Client: A single tryptophan sits on a helix in the site this antibody Fv addresses. The target is a polymorphic toxin type 43 domain-containing protein from Burkholderiaceae.

Target: MKNYYPSGGGVEFVYDPTTSTFAVGAPKAGLFDGSPHQKLVQSIGAKDGNVVGGTFSRAPDGSIITTENSGHYGQNWTPQIEKQFQEWLSKRVGVTVNHQRWGSR

Starting Fv, numbered sequentially along each chain: VH: EVKLVESGGGLVQPGGSLRLACATSGFTFSDYRMSWVRQPPGKALEWLGFIRNKANGETTEYSASVKGRFTISRDNSQSSLYLQMNTLRAEDSATYYCARYDFSTDTFFEYWGQGTLVTVSA VL: DIVMTQSPSSLAVSAGEKVTMNCKSSQSDDWDIVIEFHLAWYQQKPGQSPKLLIYWADERASGVPDRFTGSGSGTDFALTISSVQAEDLAVYYCKQSLLPPTFGGGTKLEIK

Structure prediction before any mutation:
């Protein structure tokens, strides 16, 4: 994970805060159905109502940048989930995580 | 003490059916995702499917190898997990394990039963 | 499905030696999901059911001795036993937990 630098402008991720289950990457059309975020949710066996989603990228200094940009899962973010996720991911990867709020929240 | 005990294994003819049970104790069964895993003699472990906990609707997912033939169910009042196996084939011969997922991530099998042997043979 | 390939299929070492065994996940041009948060190692001693050894690629489960170390990222993962003991005789399986979960073929460890 520490050496994971997705190409382009970033990739989708999903996080289930009830289980601390995380998936990030570029799922392909043939594996599961739906949007990239929906495919990631299916890959971890999670329920839509439990999950938050966004995009993942790396800054030039090596820190992680996350957003809440997900049509299906972006509205599920709360301040509590944001704090839990940021702390969980930064501890697991060992780098700073800069989470960017999206939309009206 | 967490305890998982499988039962119901035995010798069965090809095309037959068998129902396995996993009796559990030492934890609040309805809070946990549960899985069945099998291991043919001398071979690797194979995941068969899971059933979600009560809060997540007790829905199931299956491996392609058993989908349509096997059904996972649970009885939370009896703290028991079940595997209904239909249309059995010789390649279904294995030791069958029930496994409890970790509560915090629903990802890893923290506890396993001792297994029950199923032999499908003419 | 993600295929987990373990190597070697078997090995034998003397007690006190260091052992490293490997687990590689399949990856195609059509699939790029990070699996290290879904990667576990299970130990199965002869005649016993499997036991969780390592989760999240590098975290020891409760009660697992610190001679067992999980490592790796991307598609390449390893289990290292720093000083093998006689009780470590087992088959070791890696597993990824993205749906559908898949196990590797196992590495059999024997003690000379």
């Amino acid at each position: 994970m520490k050496n994971y630098y997705p190409s382009g402008g970033g990739v989708e991720f999903v996080y289930d805060p009830t289980t601390s289950t995380f998936a990030v990457g570029a799922p392909k059309a043939g594996l599961f159905d739906g949007s990239p975020h929906q495919k990631l949710v299916q890959s971890i066996g999670a329920k839509d109502g439990n999950v938050v989603g966004g995009t993942f990228s790396r800054a030039p200094d090596g820190s992680i940048i996350t957003t809440e940009n997900s049509g299906h899962y972006g509205q599920n973010w709360t301040p509590q989930i944001e704090k839990q996720f940021q702390e969980w991911l930064s501890k697991r990867v060992g780098v700073t995580v800069n989470h960017q709020r999206w939309g009206s929240r | 003490e967490v305890k998982l005990v499988e039962s119901g294994g035995g010798l069965v003819q090809p095309g037959g059916s068998l129902r396995l049970a996993c009796a559990t104790s030492g934890f609040t069964f309805s809070d946990y995702r549960m899985s069945w895993v099998r291991q043919p003699p001398g071979k690797a472990l194979e995941w068969l499917g899971f059933i979600r906990n009560k809060a997540n609707g007790e829905t199931t997912e299956y491996s392609a190898s058993v989908k349509g033939r096997f059904t996972i169910s649970r009885d939370n009042s009896q703290s028991s997990l079940y595997l209904q196996m239909n249309t059995l084939r010789a390649e279904d011969s294995a030791t069958y394990y029930c496994a409890r997922y970790d509560f915090s991530t629903d990802t890893f099998f923290e506890y396993w039963g001792q297994g029950t042997l199923v032999t499908v043979s003419a | 499905d993600i295929v987990m390939t373990q190597s070697p299929s078997s090995l034998a070492v003397s007690a006190g030696e260091k052992v490293t065994m490997n687990c590689k996940s399949s990856q195609s041009d059509d699939w790029d999901i990070v699996i290290e948060f879904h990667l576990a190692w299970y130990q199965q001693k002869p005649g016993q059911s499997p036991k969780l050894l390592i989760y999240w690629a590098d975290e020891r489960a409760s009660g697992v001795p610190d001679r067992f170390t999980g490592s790796g990222s991307g598609t390449d993962f390893a289990l290292t036993i720093s000083s093998v003991q006689a009780e470590d005789l087992a088959v070791y399986y890696c597993k990824q937990s993205l749906l559908p979960p898949t196990f590797g073929g196992g590495t059999k460890l024997e003690i000379k």

Consultant: That is target Trp88, near Arg92 and a strand running from Ser20 to Val24. All structures and outcomes here are computed, with none tested by experiment.

Client: Start with heavy-chain R52K/N56F and light-chain F37Q. Arg52 hydrogen-bonds to the target's Gly45 backbone, Asn56 to its Lys47 and Asn50, and Phe37 nestles among its Met1, Phe22, Trp88, Leu89 and Arg92. How would affinity compare?

Consultant: Predicted affinity is far lower, with no reliable pose. Putting polar glutamine in that largely hydrophobic pocket is one plausible cause.

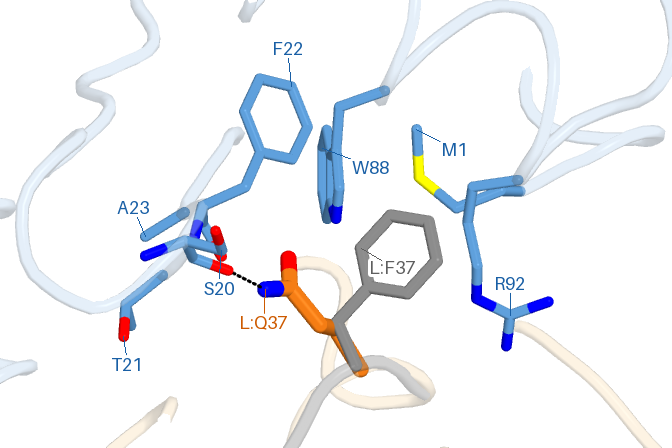
Light-chain F37Q near target Phe22, Trp88 and Arg92, with the old side chain gray, the new orange and target residues blue. These views use one predicted model apiece and draw its polar contacts as dashes; a bond that most other predictions lack is treated as absent in the text.

Client: Which way does binding move with light-chain D30E/S97Y? Asp30 rests against target Lys28, and Ser97 grazes target Ser43.

Consultant: Downward, in the prediction. The pose is uncertain, so contacts offer no explanation.

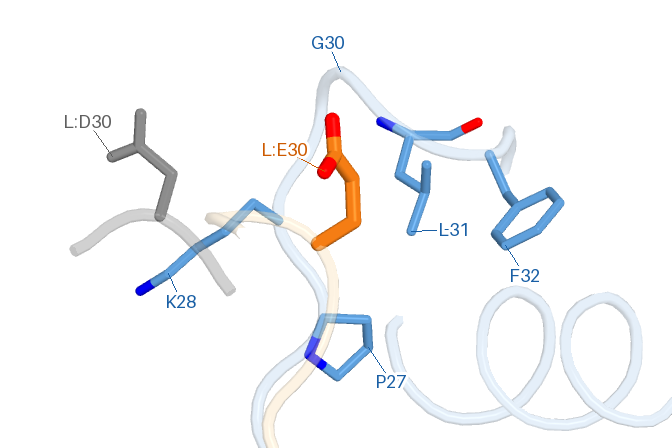
Light-chain D30E, overlaid on the earlier pose, near target Pro27 and Lys28.

Client: True or false: heavy-chain R52I with light-chain I33M/L98D impairs recognition. Arg52 holds target Gly45, Ile33 contacts target Val24 and Leu40, and Leu98 contacts target Ser43.

Consultant: True, and severely, as modelled. No dependable pose emerges, though isoleucine cannot supply arginine's side-chain hydrogen bond.

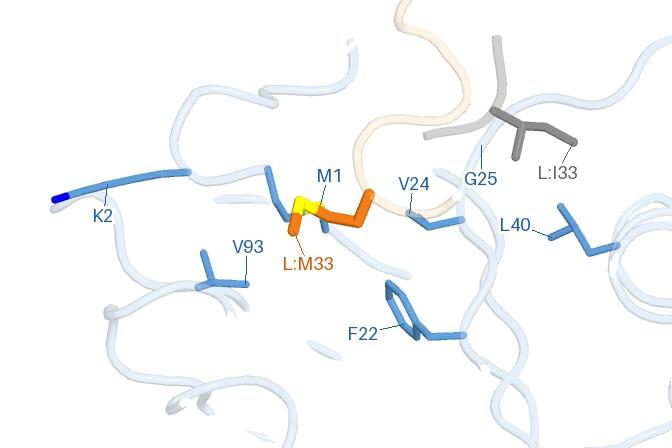
Light-chain I33M, overlaid on the earlier pose, near target Val24 and Leu40.

Client: Stronger, weaker or unchanged with light-chain D30E/D32Y? Asp30 meets target Lys28, and Asp32 pairs backbones with target Ala26.

Consultant: A stronger predicted binder, and the new baseline. Tyr32 keeps the backbone bond and adds packing on target Tyr4, which may help. Glu30 only brushes target Ala26, and heavy-chain Arg33 loses its bond to target Gly45. Since D30E appears here too, S97Y becomes the likelier cause of the earlier drop.

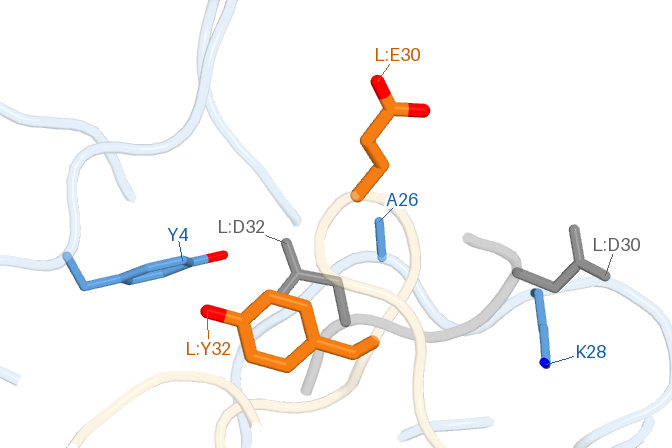
Light-chain D30E/D32Y with target Tyr4, Ala26 and Lys28.

Client: How does affinity compare after heavy-chain T105Q/F108R and light-chain W31F? Thr105 began with a backbone bond to target Thr21, Phe108 has no steady contact, and Trp31 lies against target Ala26 and Lys28.

Consultant: Predicted affinity is much higher, so all three join the baseline. Gln105 skims target Thr19, Ser20, Thr21 and Trp88, Arg108 finds no steady partner, and Phe31 loosens its contacts. None of that explains the gain.

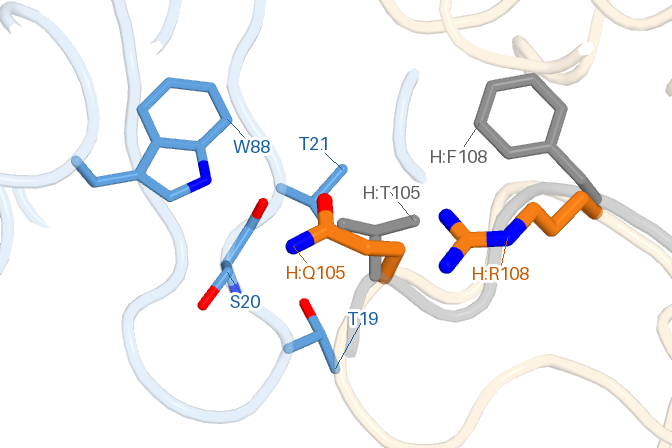
Heavy-chain T105Q/F108R with target Thr19, Ser20, Thr21 and Trp88.

Client: Where does binding go with heavy-chain N56D/D106W and light-chain E36T? Asn56 bonds to target Asn50, Asp106 grazes target Thr19 and Thr21, and Glu36 bonds to the target's Met1 backbone.

Consultant: Sharply downward in the model, without a trustworthy pose. Threonine may be too short to reach Met1, or tryptophan too bulky beside the strand.

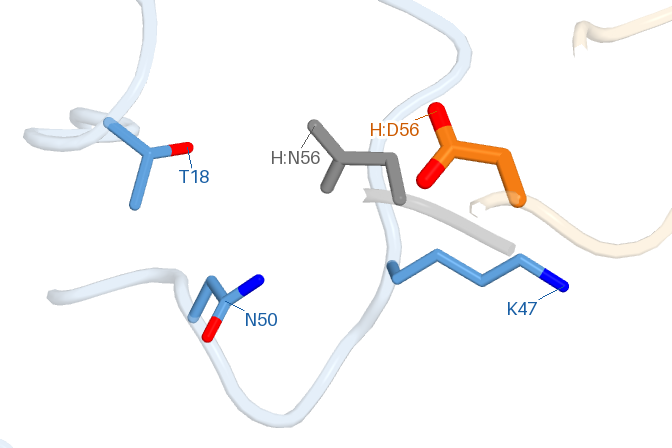
Heavy-chain N56D near target Lys47 and Asn50.

Client: Would heavy-chain N56S with light-chain Y32S impair recognition? Asn56 bonds to target Asn50, while Tyr32 contacts target Tyr4 and Ala26.

Consultant: Yes, recognition is predicted to suffer. Ser56 touches target Lys47 but loses Asn50, and Ser32 keeps only the backbone bond. Both serines probably lack reach.

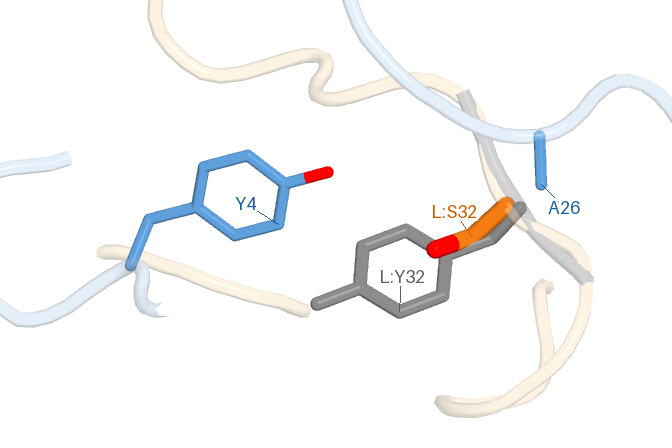
Light-chain Y32S with target Tyr4 and Ala26.

Client: Which bin takes heavy-chain S104H with light-chain W56R? Ser104 brushes target Thr19 and Ser20; Trp56 lies against target Arg92 and bonds to it through its backbone.

Consultant: Weaker binder, by prediction. His104 gains a backbone bond to target Ser20, but Arg56 puts positive charge beside target Arg92, and repulsion probably outweighs the gain.

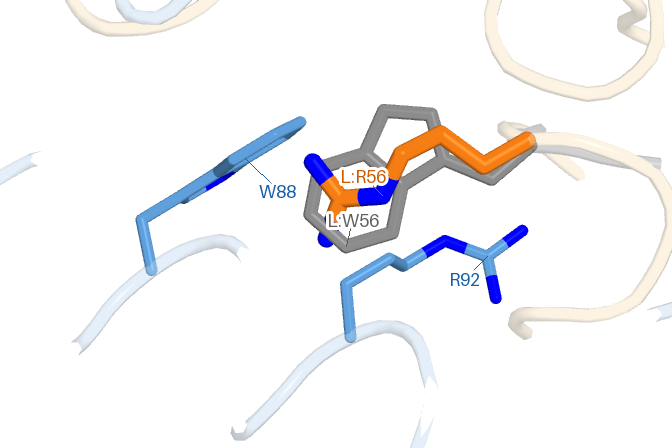
Light-chain W56R with target Trp88 and Arg92.

Client: What happens to affinity with heavy-chain N56D/Y101E and light-chain I33V? Asn56 bonds to target Asn50, Tyr101 has no steady contact, and Ile33 touches target Pro27, Phe32 and Leu40.

Consultant: It is computed to be lower. Asp56 keeps Asn50 and adds target Lys47, Glu101 has no steady partner, and Val33 retains only Leu40. This step alone cannot assign the cause.

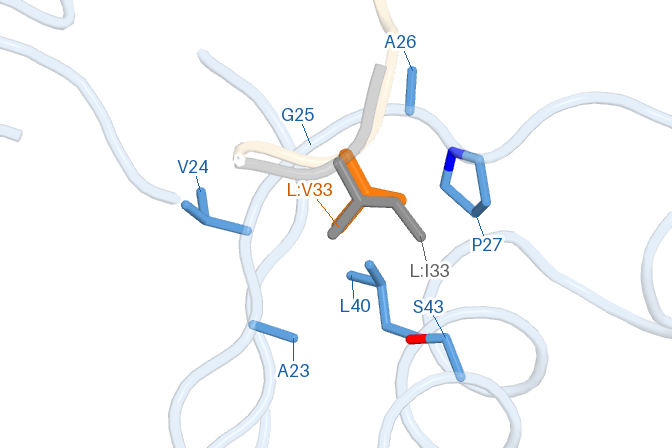
Light-chain I33V near target Pro27 and Leu40.

Client: Which direction for light-chain I33L/F37W? Ile33 has those same contacts, and Phe37 touches target Met1, Phe22, Trp88 and Arg92.

Consultant: Steeply downward, as predicted. Leu33 keeps only target Pro27, while Trp37 adds target Leu89 and Val93. More contact need not mean better fit: the larger ring may crowd the pocket, or losing Leu40 may matter.

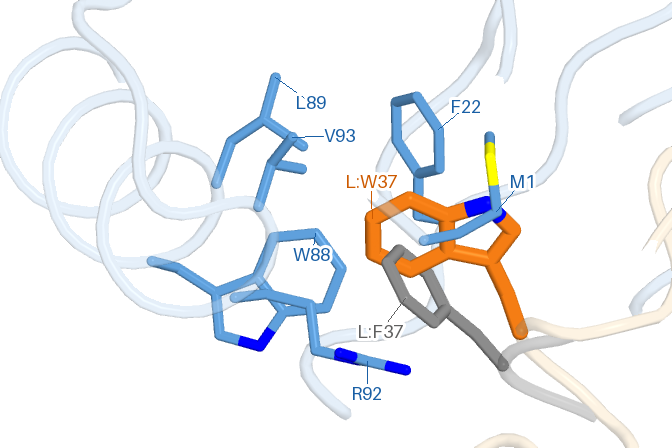
Light-chain F37W with target Phe22, Trp88, Leu89 and Val93.

Client: True or false: light-chain V34W/F37Y impairs recognition. Val34 touches target Met1 and Tyr4 and pairs backbones with Val24; Phe37 fills its pocket.

Consultant: True; the predicted loss is large and the pose unresolved. Added bulk by the strand or a buried hydroxyl could be responsible.

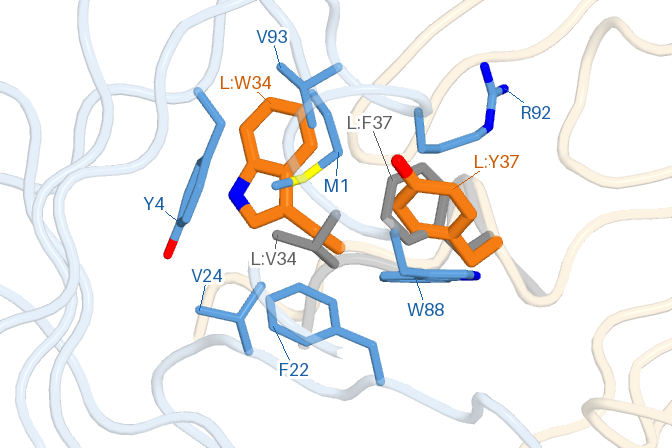
Light-chain V34W/F37Y, overlaid on the earlier pose, near target Tyr4, Phe22 and Val24.

Client: How would you sort heavy-chain R52Y/S104D/D106N? Arg52 bonds to target Gly45, and the other two skim the target around Thr19.

Consultant: As a far weaker predicted binder. Tyr52 preserves the bond, and Asp104 and Asn106 skim as before, so the contacts leave this unexplained.

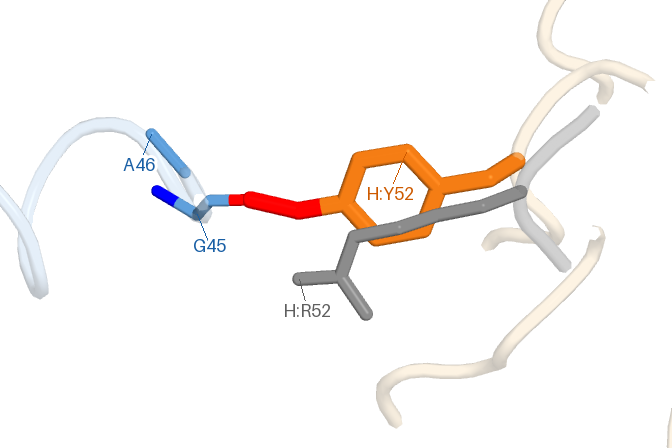
Heavy-chain R52Y with target Gly45 and Ala46.

Client: How does affinity fare with heavy-chain T107D and light-chain I33L/L99I? Thr107 has no steady contact, Ile33 touches target Pro27, Phe32 and Leu40, and Leu99 pairs backbones with target Ser43.

Consultant: Predicted affinity is far lower. Ile99 keeps its bond and adds packing on target Ser43, Ile44 and Gly45, while Asp107 stays unengaged. Leu33 again keeps only Pro27, suggesting that its branching suits this spot poorly.

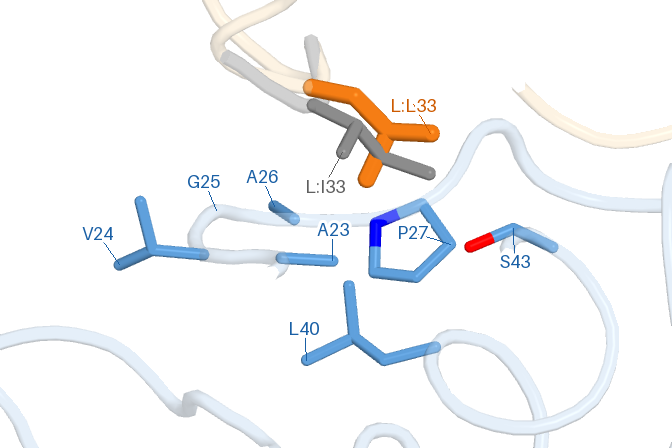
Light-chain I33L near target Pro27 and Leu40.

Client: Up or down with light-chain V34K/F37M/L98F? Val34 lies along target Val24, Phe37 sits by target Phe22 and Trp88, and Leu98 touches target Ser43.

Consultant: Far down in the calculation, with no settled pose. Lysine would bring charge into a largely nonpolar patch, one possible cause among three replacements.

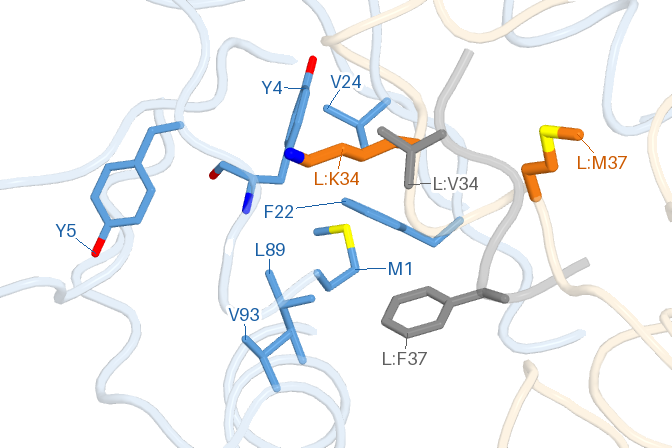
Light-chain V34K/F37M, overlaid on the earlier pose, near target Tyr4, Phe22 and Val24.

Client: Does light-chain F37M/H38I impair recognition? Phe37 occupies its pocket, and His38 hydrogen-bonds to the target's Phe22 backbone.

Consultant: Yes, heavily, the model suggests, and the pose is unclear. Methionine lacks the flat ring, and isoleucine's side chain cannot hydrogen-bond; either could matter.

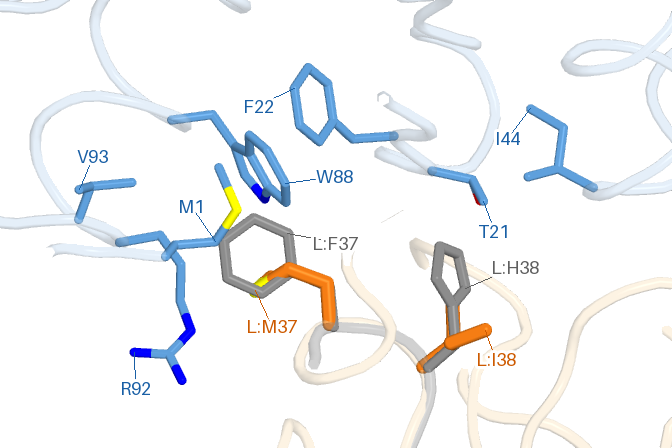
Light-chain F37M/H38I, overlaid on the earlier pose, near target Phe22 and Trp88.

Client: Which bin for heavy-chain N56D/F109R with light-chain I33V? Asn56 bonds to target Asn50, Phe109 has no steady contact, and Ile33 touches target Pro27, Phe32 and Leu40.

Consultant: Stronger predicted binder, and the new baseline. Asp56 keeps Asn50 and meets target Lys47, whose charge should suit it. Val33 contacts target Ala23, Pro27 and Leu40. Heavy-chain Arg33 regains target Gly45, though light-chain Tyr32 leaves target Tyr4. The same N56D and I33V lost ground alongside Y101E, so the difference lies in keeping Tyr101, adding Arg109, or both. Neither steadily touches the target, so the effect may be indirect.

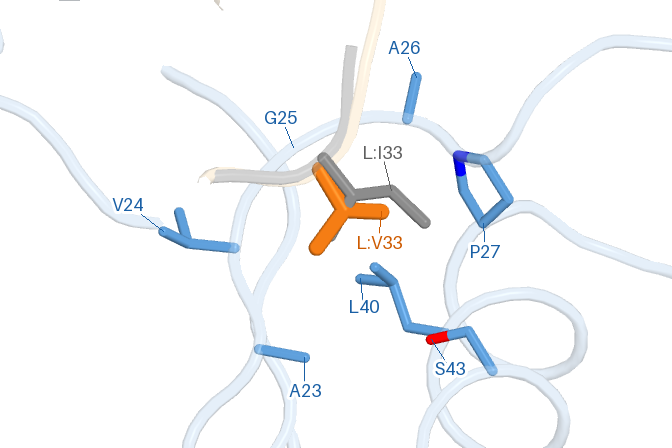
Light-chain I33V with target Ala23, Pro27 and Leu40.

Client: How would affinity compare with heavy-chain D56Y/T59G and light-chain Y32H? Asp56 contacts target Lys47 and Asn50, Thr59 grazes that lysine, and Tyr32 now rests on target Lys28.

Consultant: It is expected to be far lower. Tyr56 trades Asn50 for bonds to target Asp16 and Thr18, Gly59 loses contact, and His32 adds a backbone bond to target Ala26. Losing the acid near Lys47, or loosening the loop with glycine, may outweigh the new bonds.

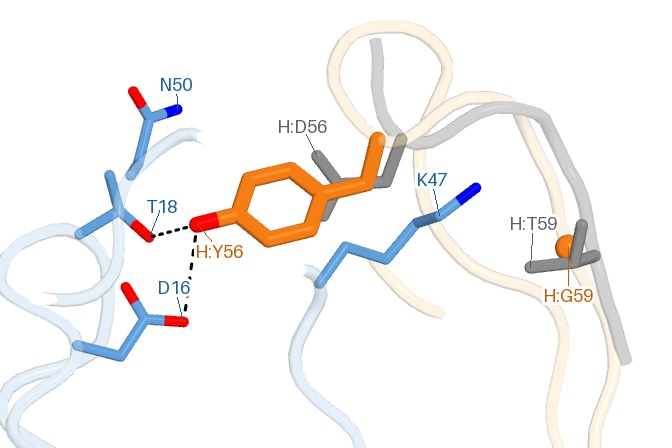
Heavy-chain D56Y/T59G with target Asp16, Thr18, Lys47 and Asn50.

Client: Which design is best overall?

Consultant: The one carrying heavy-chain N56D/T105Q/F108R/F109R and light-chain D30E/W31F/D32Y/I33V. It is predicted to bind far better than the start, with a confidently modelled interface.

Its sequence: VH: EVKLVESGGGLVQPGGSLRLACATSGFTFSDYRMSWVRQPPGKALEWLGFIRNKADGETTEYSASVKGRFTISRDNSQSSLYLQMNTLRAEDSATYYCARYDFSQDTRREYWGQGTLVTVSA VL: DIVMTQSPSSLAVSAGEKVTMNCKSSQSDEFYVVIEFHLAWYQQKPGQSPKLLIYWADERASGVPDRFTGSGSGTDFALTISSVQAEDLAVYYCKQSLLPPTFGGGTKLEIK

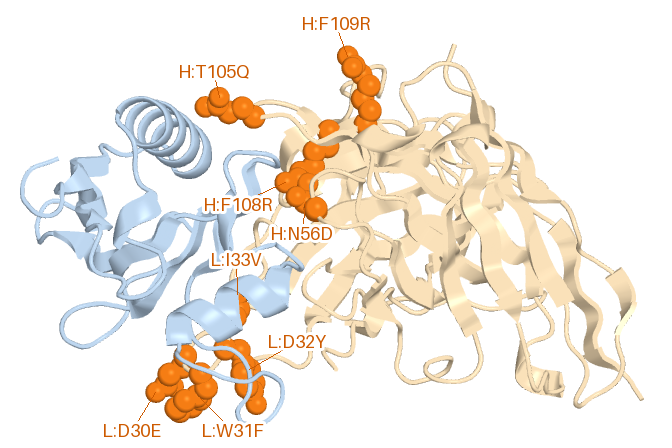
The final complex, with the target pale blue, the binder pale orange and side chains differing from the start as orange spheres.

Client: What does this target want from a binder?

Consultant: Replacements always came in groups, so individual preferences are inferences. In the light chain, the predictions favor phenylalanine at 37, between target Phe22 and Trp88, and compact, branched hydrophobic residues at 33 and 34. His38 and Glu36 bond to target backbone, Leu98 and Leu99 cover target Ser43, and Trp56 and acidic Glu59 meet target Arg92.

In the heavy chain, they favor arginines at 33 and 52 for target Gly45, and aspartate or asparagine at 56 for target Asn50. Polar Gln105 and Arg108 also suit the site: in the final model both bond to target Ser20, and Gln105 reaches target Gln84 and Trp88.

They disfavor leucine at light-chain 33, bulk or charge at light-chain 34, replacing light-chain Phe37, and positive charge beside target Arg92.